# Minibinder designs against the UPF0339 protein of Neptunitalea chrysea

Target sequence: MNLVSLREKHLIMFKIDKTIDRVYFTLNAEHGKILLTSIPFTNEEDALLASNSCSEIIKKKSGIERKTSSNGKFHFIVKNTDGTILAQSEEYTSEAGMQNNIEAIRKLASK

Starting binder: QRLAELFRGASPAEFLRFAGFFESPEELLEAMRAFAARRGLSEEEFYRRDARKYLRGEYPRPVSPSREMAEFFERRYQ

Structure prediction before any mutation:
Amino acid sequence: MNLVSLREKHLIMFKIDKTIDRVYFTLNAEHGKILLTSIPFTNEEDALLASNSCSEIIKKKSGIERKTSSNGKFHFIVKNTDGTILAQSEEYTSEAGMQNNIEAIRKLASK
Amino acid sequence: QRLAELFRGASPAEFLRFAGFFESPEELLEAMRAFAARRGLSEEEFYRRDARKYLRGEYPRPVSPSREMAEFFERRYQ
Repeated sequence: MNLVSLREKHLIMFKIDKTIDRVYFTLNAEHGKILLTSIPFTNEEDALLASNSCSEIIKKKSGIERKTSSNGKFHFIVKNTDGTILAQSEEYTSEAGMQNNIEAIRKLASK
Repeated sequence: QRLAELFRGASPAEFLRFAGFFESPEELLEAMRAFAARRGLSEEEFYRRDARKYLRGEYPRPVSPSREMAEFFERRYQ
């Protein structure tokens, strides 16, 4: 991965994806692994603005809520200040692995 | 919150792909009712035919339903 993809965190850390009528952003690690998937938006401008908000929210302890998935694995959600869900993480097999990834993502967002 | 509105015209699979984003089982239930009605199904039939496997985590990507979400529907349709 080149310097542009990490140093331009809003354009490179977050990727806009589309279906025919729906847009969402993902946060991607090196090699394309999806770390976060957002709720859907009606247009790209809203998705881009929301990705900026996501970047700020994940820096806050209150912006992340840990969950047990229905299959017994773990995930976390990113919550807007009004309590609504903004994005969900990938699944982790352990709480420790999930915490390590939360810390890594916060480090990236803090640059 | 208009999350359900974003899936007008979507396939069952696409709707369910994002079902884990509903904040409460009650909100998901309301969305499932509306989605099922547009297809001529009861919410229970939509659950049994389509939603159950997603809520159990058999198709967790891109989002995973919470354990609490899945348990609500399991209790409701026992």

All structures and binding outcomes here were computed, and none was measured.

## Helix 2 and the target's strands

The first design combined binder swaps p.Phe21Gly and p.Pro62Thr. Phe21, in helix 2, had rested against target Ser38, Ile39, Ile85, Ala87 and Gln88, while loop residue Pro62 grazed target Thr37. Predicted affinity fell far below that of the starting binder, which remained the running best. No reliable pose emerged, perhaps because glycine left a largely nonpolar patch uncovered.

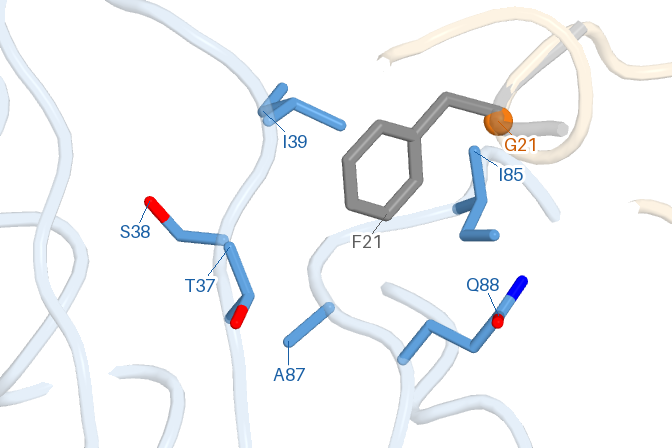
Swap p.Phe21Gly is overlaid on the earlier pose, with the old side chain gray, the new residue orange and target residues, including Ile39 and Ile85, blue. Here and below, any dashes link polar atoms that lie close in one sampled model; a bond that most other predictions lack is treated as absent in the text.

Next came p.Leu6Met, p.Phe21Thr and p.Arg67Glu. Leu6, in helix 1, had touched target Arg22 and Pro40, and Arg67, in helix 5, had held target Thr68. The design was predicted to bind far more weakly. Its placement was uncertain; threonine may have been too short to replace the ring.

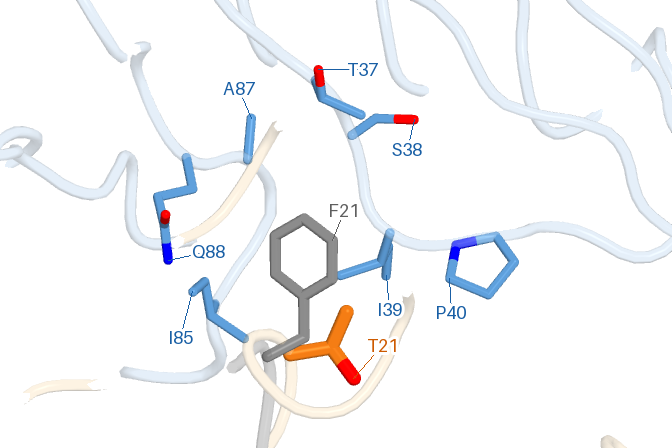
Swap p.Phe21Thr is laid onto the earlier pose near target Ser38, Ile39 and Ile85.

Swaps p.Phe21Arg and p.Glu23Tyr replaced that ring and a loop glutamate lying against target Thr84 and Ile85. They were predicted to weaken binding greatly. The complex was poorly defined, possibly because a charge beside isoleucines is costly.

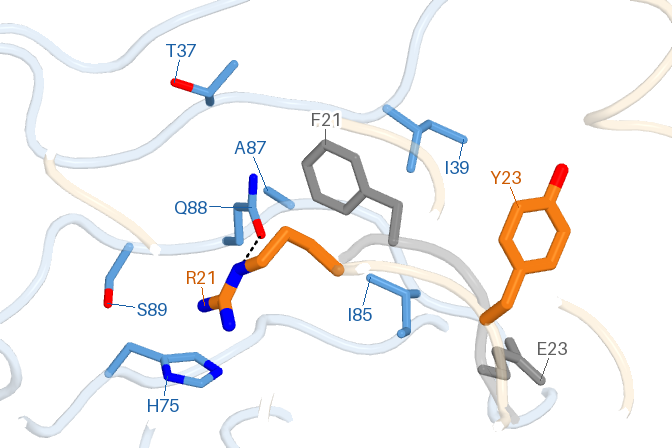
Swaps p.Phe21Arg and p.Glu23Tyr appear with target Ile39, Ile85 and Gln88.

With p.Phe18Tyr and p.Arg56Ala, the design altered a helix 2 ring touching target Tyr24 and Pro40 and a helix 4 residue brushing target Ser70 and Asn71. Predicted affinity rose, making this the running best. Tyr18 kept only Tyr24, and Ala56 stayed peripheral, but binder Gly20 gained a backbone hydrogen bond to target Gln88 and Phe21 reached target Thr37. Helix 2 may have settled more snugly, though neither swap was isolated.

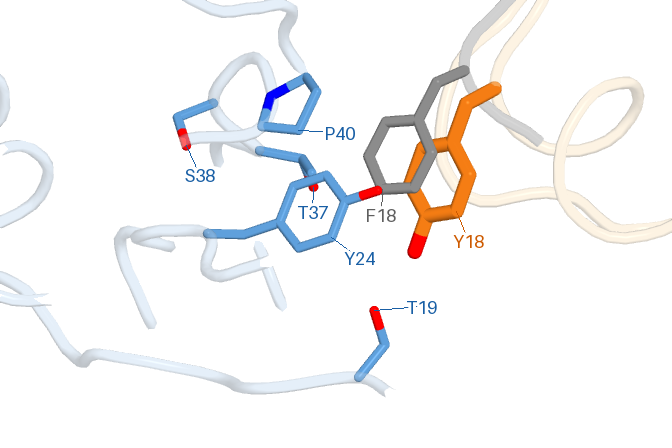
Swap p.Phe18Tyr is shown with target Tyr24, Thr37 and Pro40.

Swaps p.Leu3Asn and p.Phe21Leu changed a helix 1 residue then lacking a stable partner, and the ring on the target's Ile39 and Ile85 patch. This design scored far below the running best. It had no dependable pose, hinting that nonpolar character alone might not suffice at position 21.

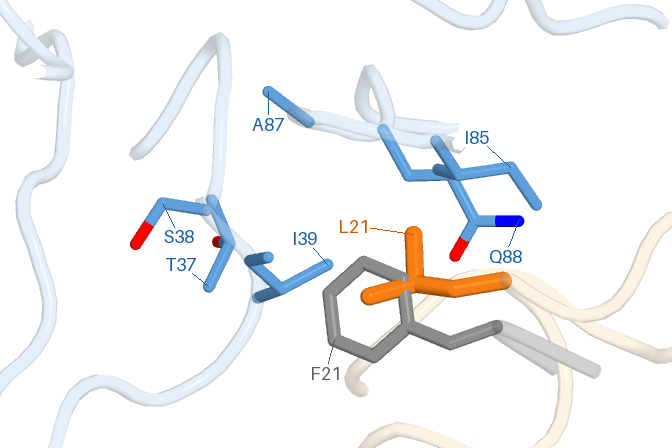
Swap p.Phe21Leu is drawn among target Thr37, Ile39 and Ile85.

Another design joined p.Phe21Arg, at the same patch, with p.Ala56Glu, at the fringe of target Ser70, and p.Val63Pro, in a loop against target Thr37 and Gln88. Predicted binding diminished sharply. With the docking unresolved, either new charge or proline's rigidity could have been responsible.

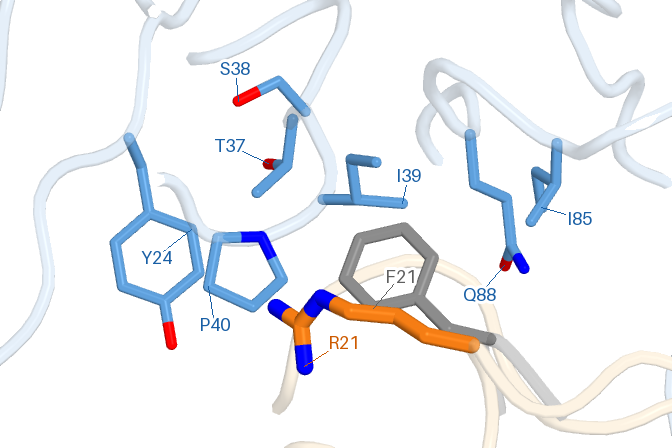
Swap p.Phe21Arg is superimposed on the earlier pose beside target Ile39, Ile85 and Gln88.

Then came p.Ala13Glu, p.Phe21Met and p.Arg61Gly. Ala13, in helix 2, had no lasting contact, Phe21 covered its patch, and loop residue Arg61 formed a salt bridge with target Glu91. The design was predicted to bind more tightly and became the running best. Met21 lay against target Thr37, Ser38 and Ile39, while Glu13 and Gly61 had no regular partners. Flexible, unbranched methionine may fit where leucine could not, but the lost contacts left the gain unexplained.

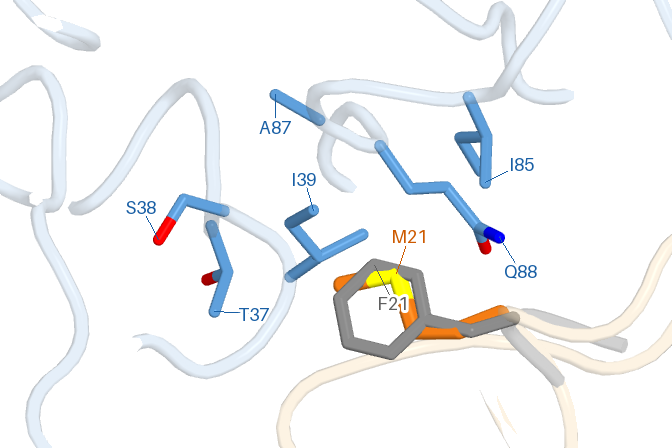
Swap p.Phe21Met appears with target Thr37, Ser38 and Ile39.

## Helix 1 and the surrounding contacts

Swaps p.Leu3Tyr and p.Ala56Val enlarged Leu3, now against target Ile39 and Pro40, and Ala56, whose backbone hydrogen-bonded to target Ser70. Predicted affinity dropped steeply. No clear arrangement was found; the ring may have crowded the target, or β-branched valine may have unsettled helix 4.

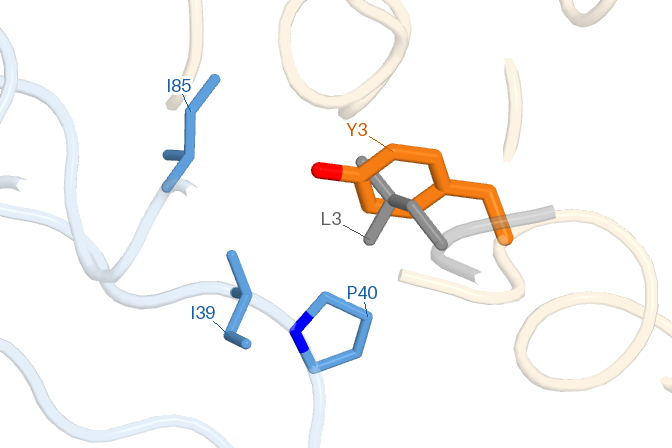
Swap p.Leu3Tyr is shown beside target Ile39, Pro40 and Ile85.

The next design carried p.Leu6Phe, p.Arg8Ala and p.Glu23Tyr. Leu6 had touched target Pro40, and Arg8 nothing consistently. Glu23, though near the like-charged target Glu65, had contacted target Ile77 and formed a salt bridge with target Lys79. Binding was predicted to be much weaker. The pose was unreliable, and losing that charge pair was one plausible cause.

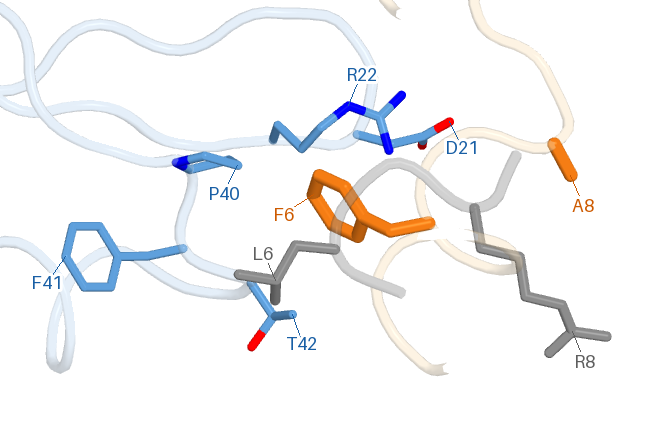
Swaps p.Leu6Phe and p.Arg8Ala are placed on the earlier pose near target Arg22, Pro40 and Phe41.

Swaps p.Phe7Trp, p.Met21Arg and p.Pro62Tyr replaced residues lying, respectively, on target Arg22 and Pro40, along target Thr37 to Ile39, and just within reach of Thr37. The design scored well below the running best. It lacked a trustworthy pose, as had every design with arginine at position 21.

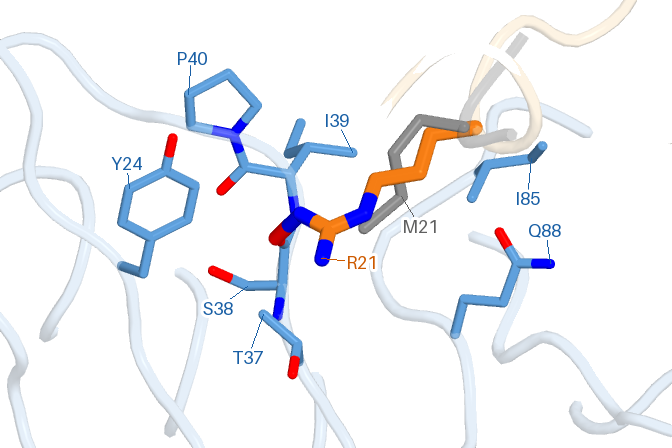
Swap p.Met21Arg is drawn with target Thr37, Ser38 and Ile39.

In p.Ala10Gln with p.Val63Phe, both sites lay in loops, Ala10 skimming target Arg22 and Val63 resting on target Gln88. The pair was predicted to diminish binding greatly. Placement was again uncertain; phenylalanine may have overfilled valine's space.

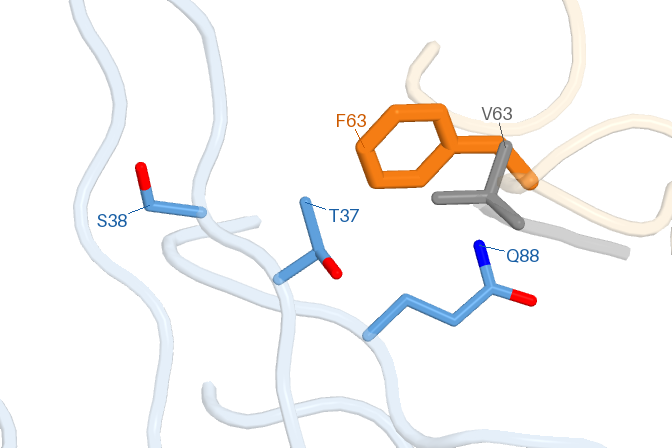
Swap p.Val63Phe appears near target Thr37, Ser38 and Gln88.

Swaps p.Met21Lys and p.Glu23Arg put positive charges where Met21 had met target Ile39 and Glu23 had paired with target Lys79. Predicted affinity fell a long way. No convincing complex formed, consistent with burying a lysine and placing arginine near a like charge.

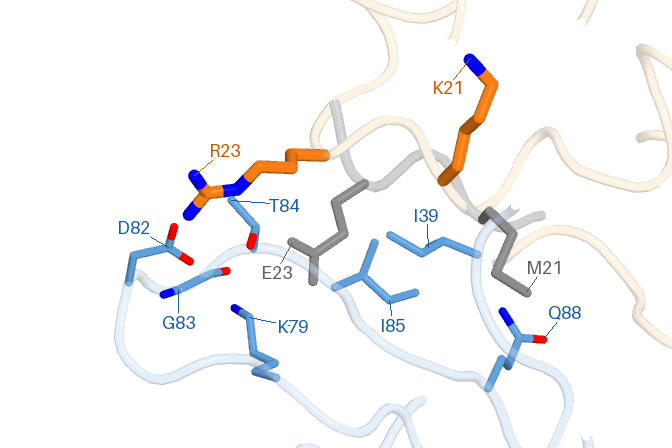
Swaps p.Met21Lys and p.Glu23Arg are overlaid on the earlier pose near target Ile39, Lys79 and Ile85.

## Around target Ser70 and Pro40

Swaps p.Ala19Ile and p.Arg67Leu changed a helix 2 residue without a persistent contact and the arginine that lay on target Thr68, hydrogen-bonded backbone to backbone. They were predicted to boost binding and entered the running best. Leu67 preserved those contacts and added target Ser70; Ile19 still had no stable partner. Binder Met21 reached target Ile85, although binder Glu14 lost its salt bridge to target Arg22. The added packing may have outweighed that loss.

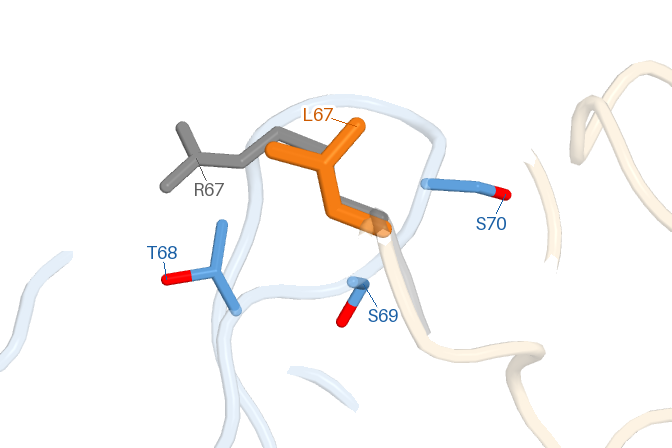
Swap p.Arg67Leu is shown against target Thr68, Ser69 and Ser70.

Next, p.Ser64Gly accompanied p.Leu67Phe. Loop residue Ser64 had touched target His75 and hydrogen-bonded to target Gln88 and Glu91, while Leu67 lay on target Thr68 and Ser70. The design was predicted to bind much more weakly. Gly64 offered only a backbone bond to Glu91, and Phe67 left Thr68 for target Ser69 and Ser70. Binder Tyr59 gained target Asn71 and Glu91, but binder Gly57 lost its bond to Ser70, suggesting that the loop had slipped.

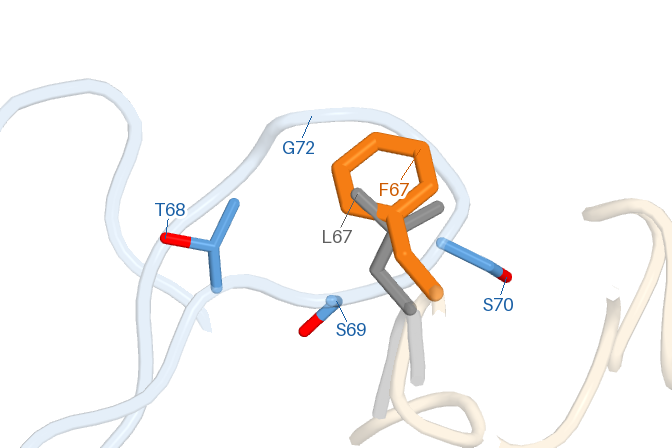
Swap p.Leu67Phe appears with target Thr68, Ser69 and Ser70.

A further design combined p.Leu6Met, p.Pro62Phe and p.Leu67Arg. Leu6 had made a backbone hydrogen bond to target Arg22, Pro62 had grazed target Thr37, and Leu67 sat as before. Predicted affinity rose, and the design took over as the running best. Met6 kept the bond and added target Ile39 and Pro40, Phe62 brushed target Glu91, and Arg67 held only target Ser70. Binder Gly57 gained a bond to target Asn71, and other contacts shifted both ways. Methionine's reach may have helped, though it had not rescued the earlier design containing Thr21 and Glu67.

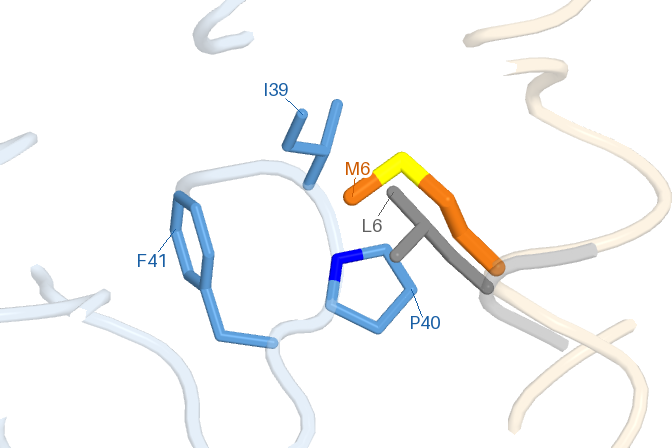
Swap p.Leu6Met is drawn beside target Ile39, Pro40 and Phe41.

Swaps p.Leu3Phe, p.Phe7Gly and p.Arg67Lys altered residues touching target Ile39, Pro40 and Ser70, respectively. This design scored far below the running best. Its pose could not be trusted; glycine probably uncovered Pro40 and may have loosened helix 1.

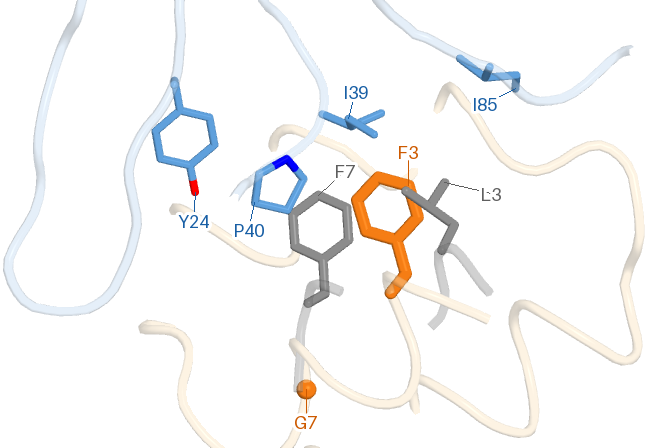
Swaps p.Leu3Phe and p.Phe7Gly are shown near target Ile39 and Pro40.

Swaps p.Ser64Val and p.Arg67Ser both concerned target Ser70, which Ser64 had hydrogen-bonded and Arg67 had leaned on. They were predicted to weaken binding severely. Val64 touched target Glu91 and bonded through its backbone to target Gln88, while Ser67 engaged target Thr68. Binder Pro65 gained a backbone bond to Ser70, but Ala56 lost its own and Gly57 lost target Asn71. Removing the hydroxyl at position 64 plausibly disturbed this network.

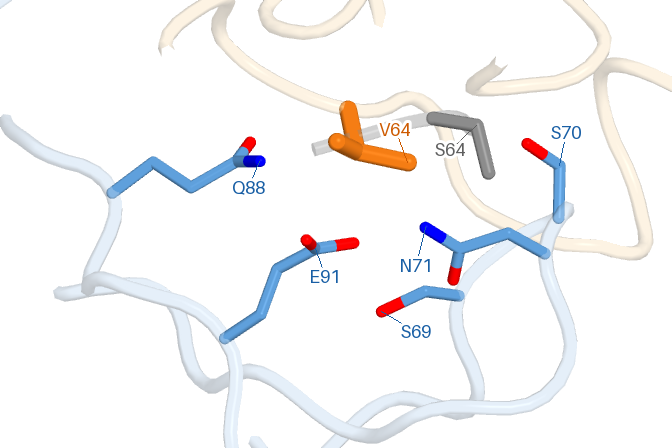
Swap p.Ser64Val appears with target Ser70, Gln88 and Glu91.

## What the target wants

The best design overall carried p.Leu6Met, p.Ala13Glu, p.Phe18Tyr, p.Ala19Ile, p.Phe21Met, p.Arg56Ala, p.Arg61Gly and p.Pro62Phe, with Arg67 restored. It had a confidently modelled interface and was predicted to bind far more tightly than the starting binder.

Final binder: QRLAEMFRGASPEEFLRYIGMFESPEELLEAMRAFAARRGLSEEEFYRRDARKYLAGEYPGFVSPSREMAEFFERRYQ

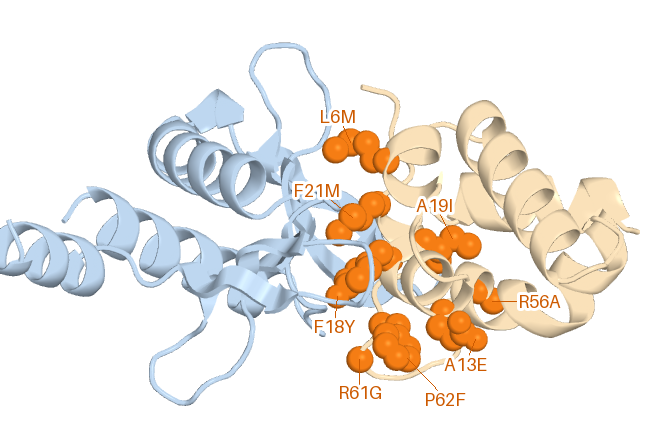
The final complex shows the target in pale blue, the binder in pale orange and side chains differing from the start as orange spheres.

Because swaps always came in groups, each preference is an inference. The predictions favored nonpolar cover for target Ile39 and Pro40 from binder Leu3, Met6 and Phe7, with Tyr18 on target Tyr24 and Glu14 hydrogen-bonded to target Thr19. At binder position 21 they favored methionine or phenylalanine against target Ile39 and Ile85, and at position 23 a glutamate near target Lys67 and Lys79.

Around target Ser70, they favored backbone hydrogen bonds from binder residues 55 to 57 and Pro65, a hydroxyl at 64, and arginine or leucine at 67, with compact Val63 against target Gln88 nearby. They disfavored designs with small, branched or positively charged residues at binder position 21, aromatic rings at 3 or 63, or any tested replacement of Phe7, Glu23 or Ser64.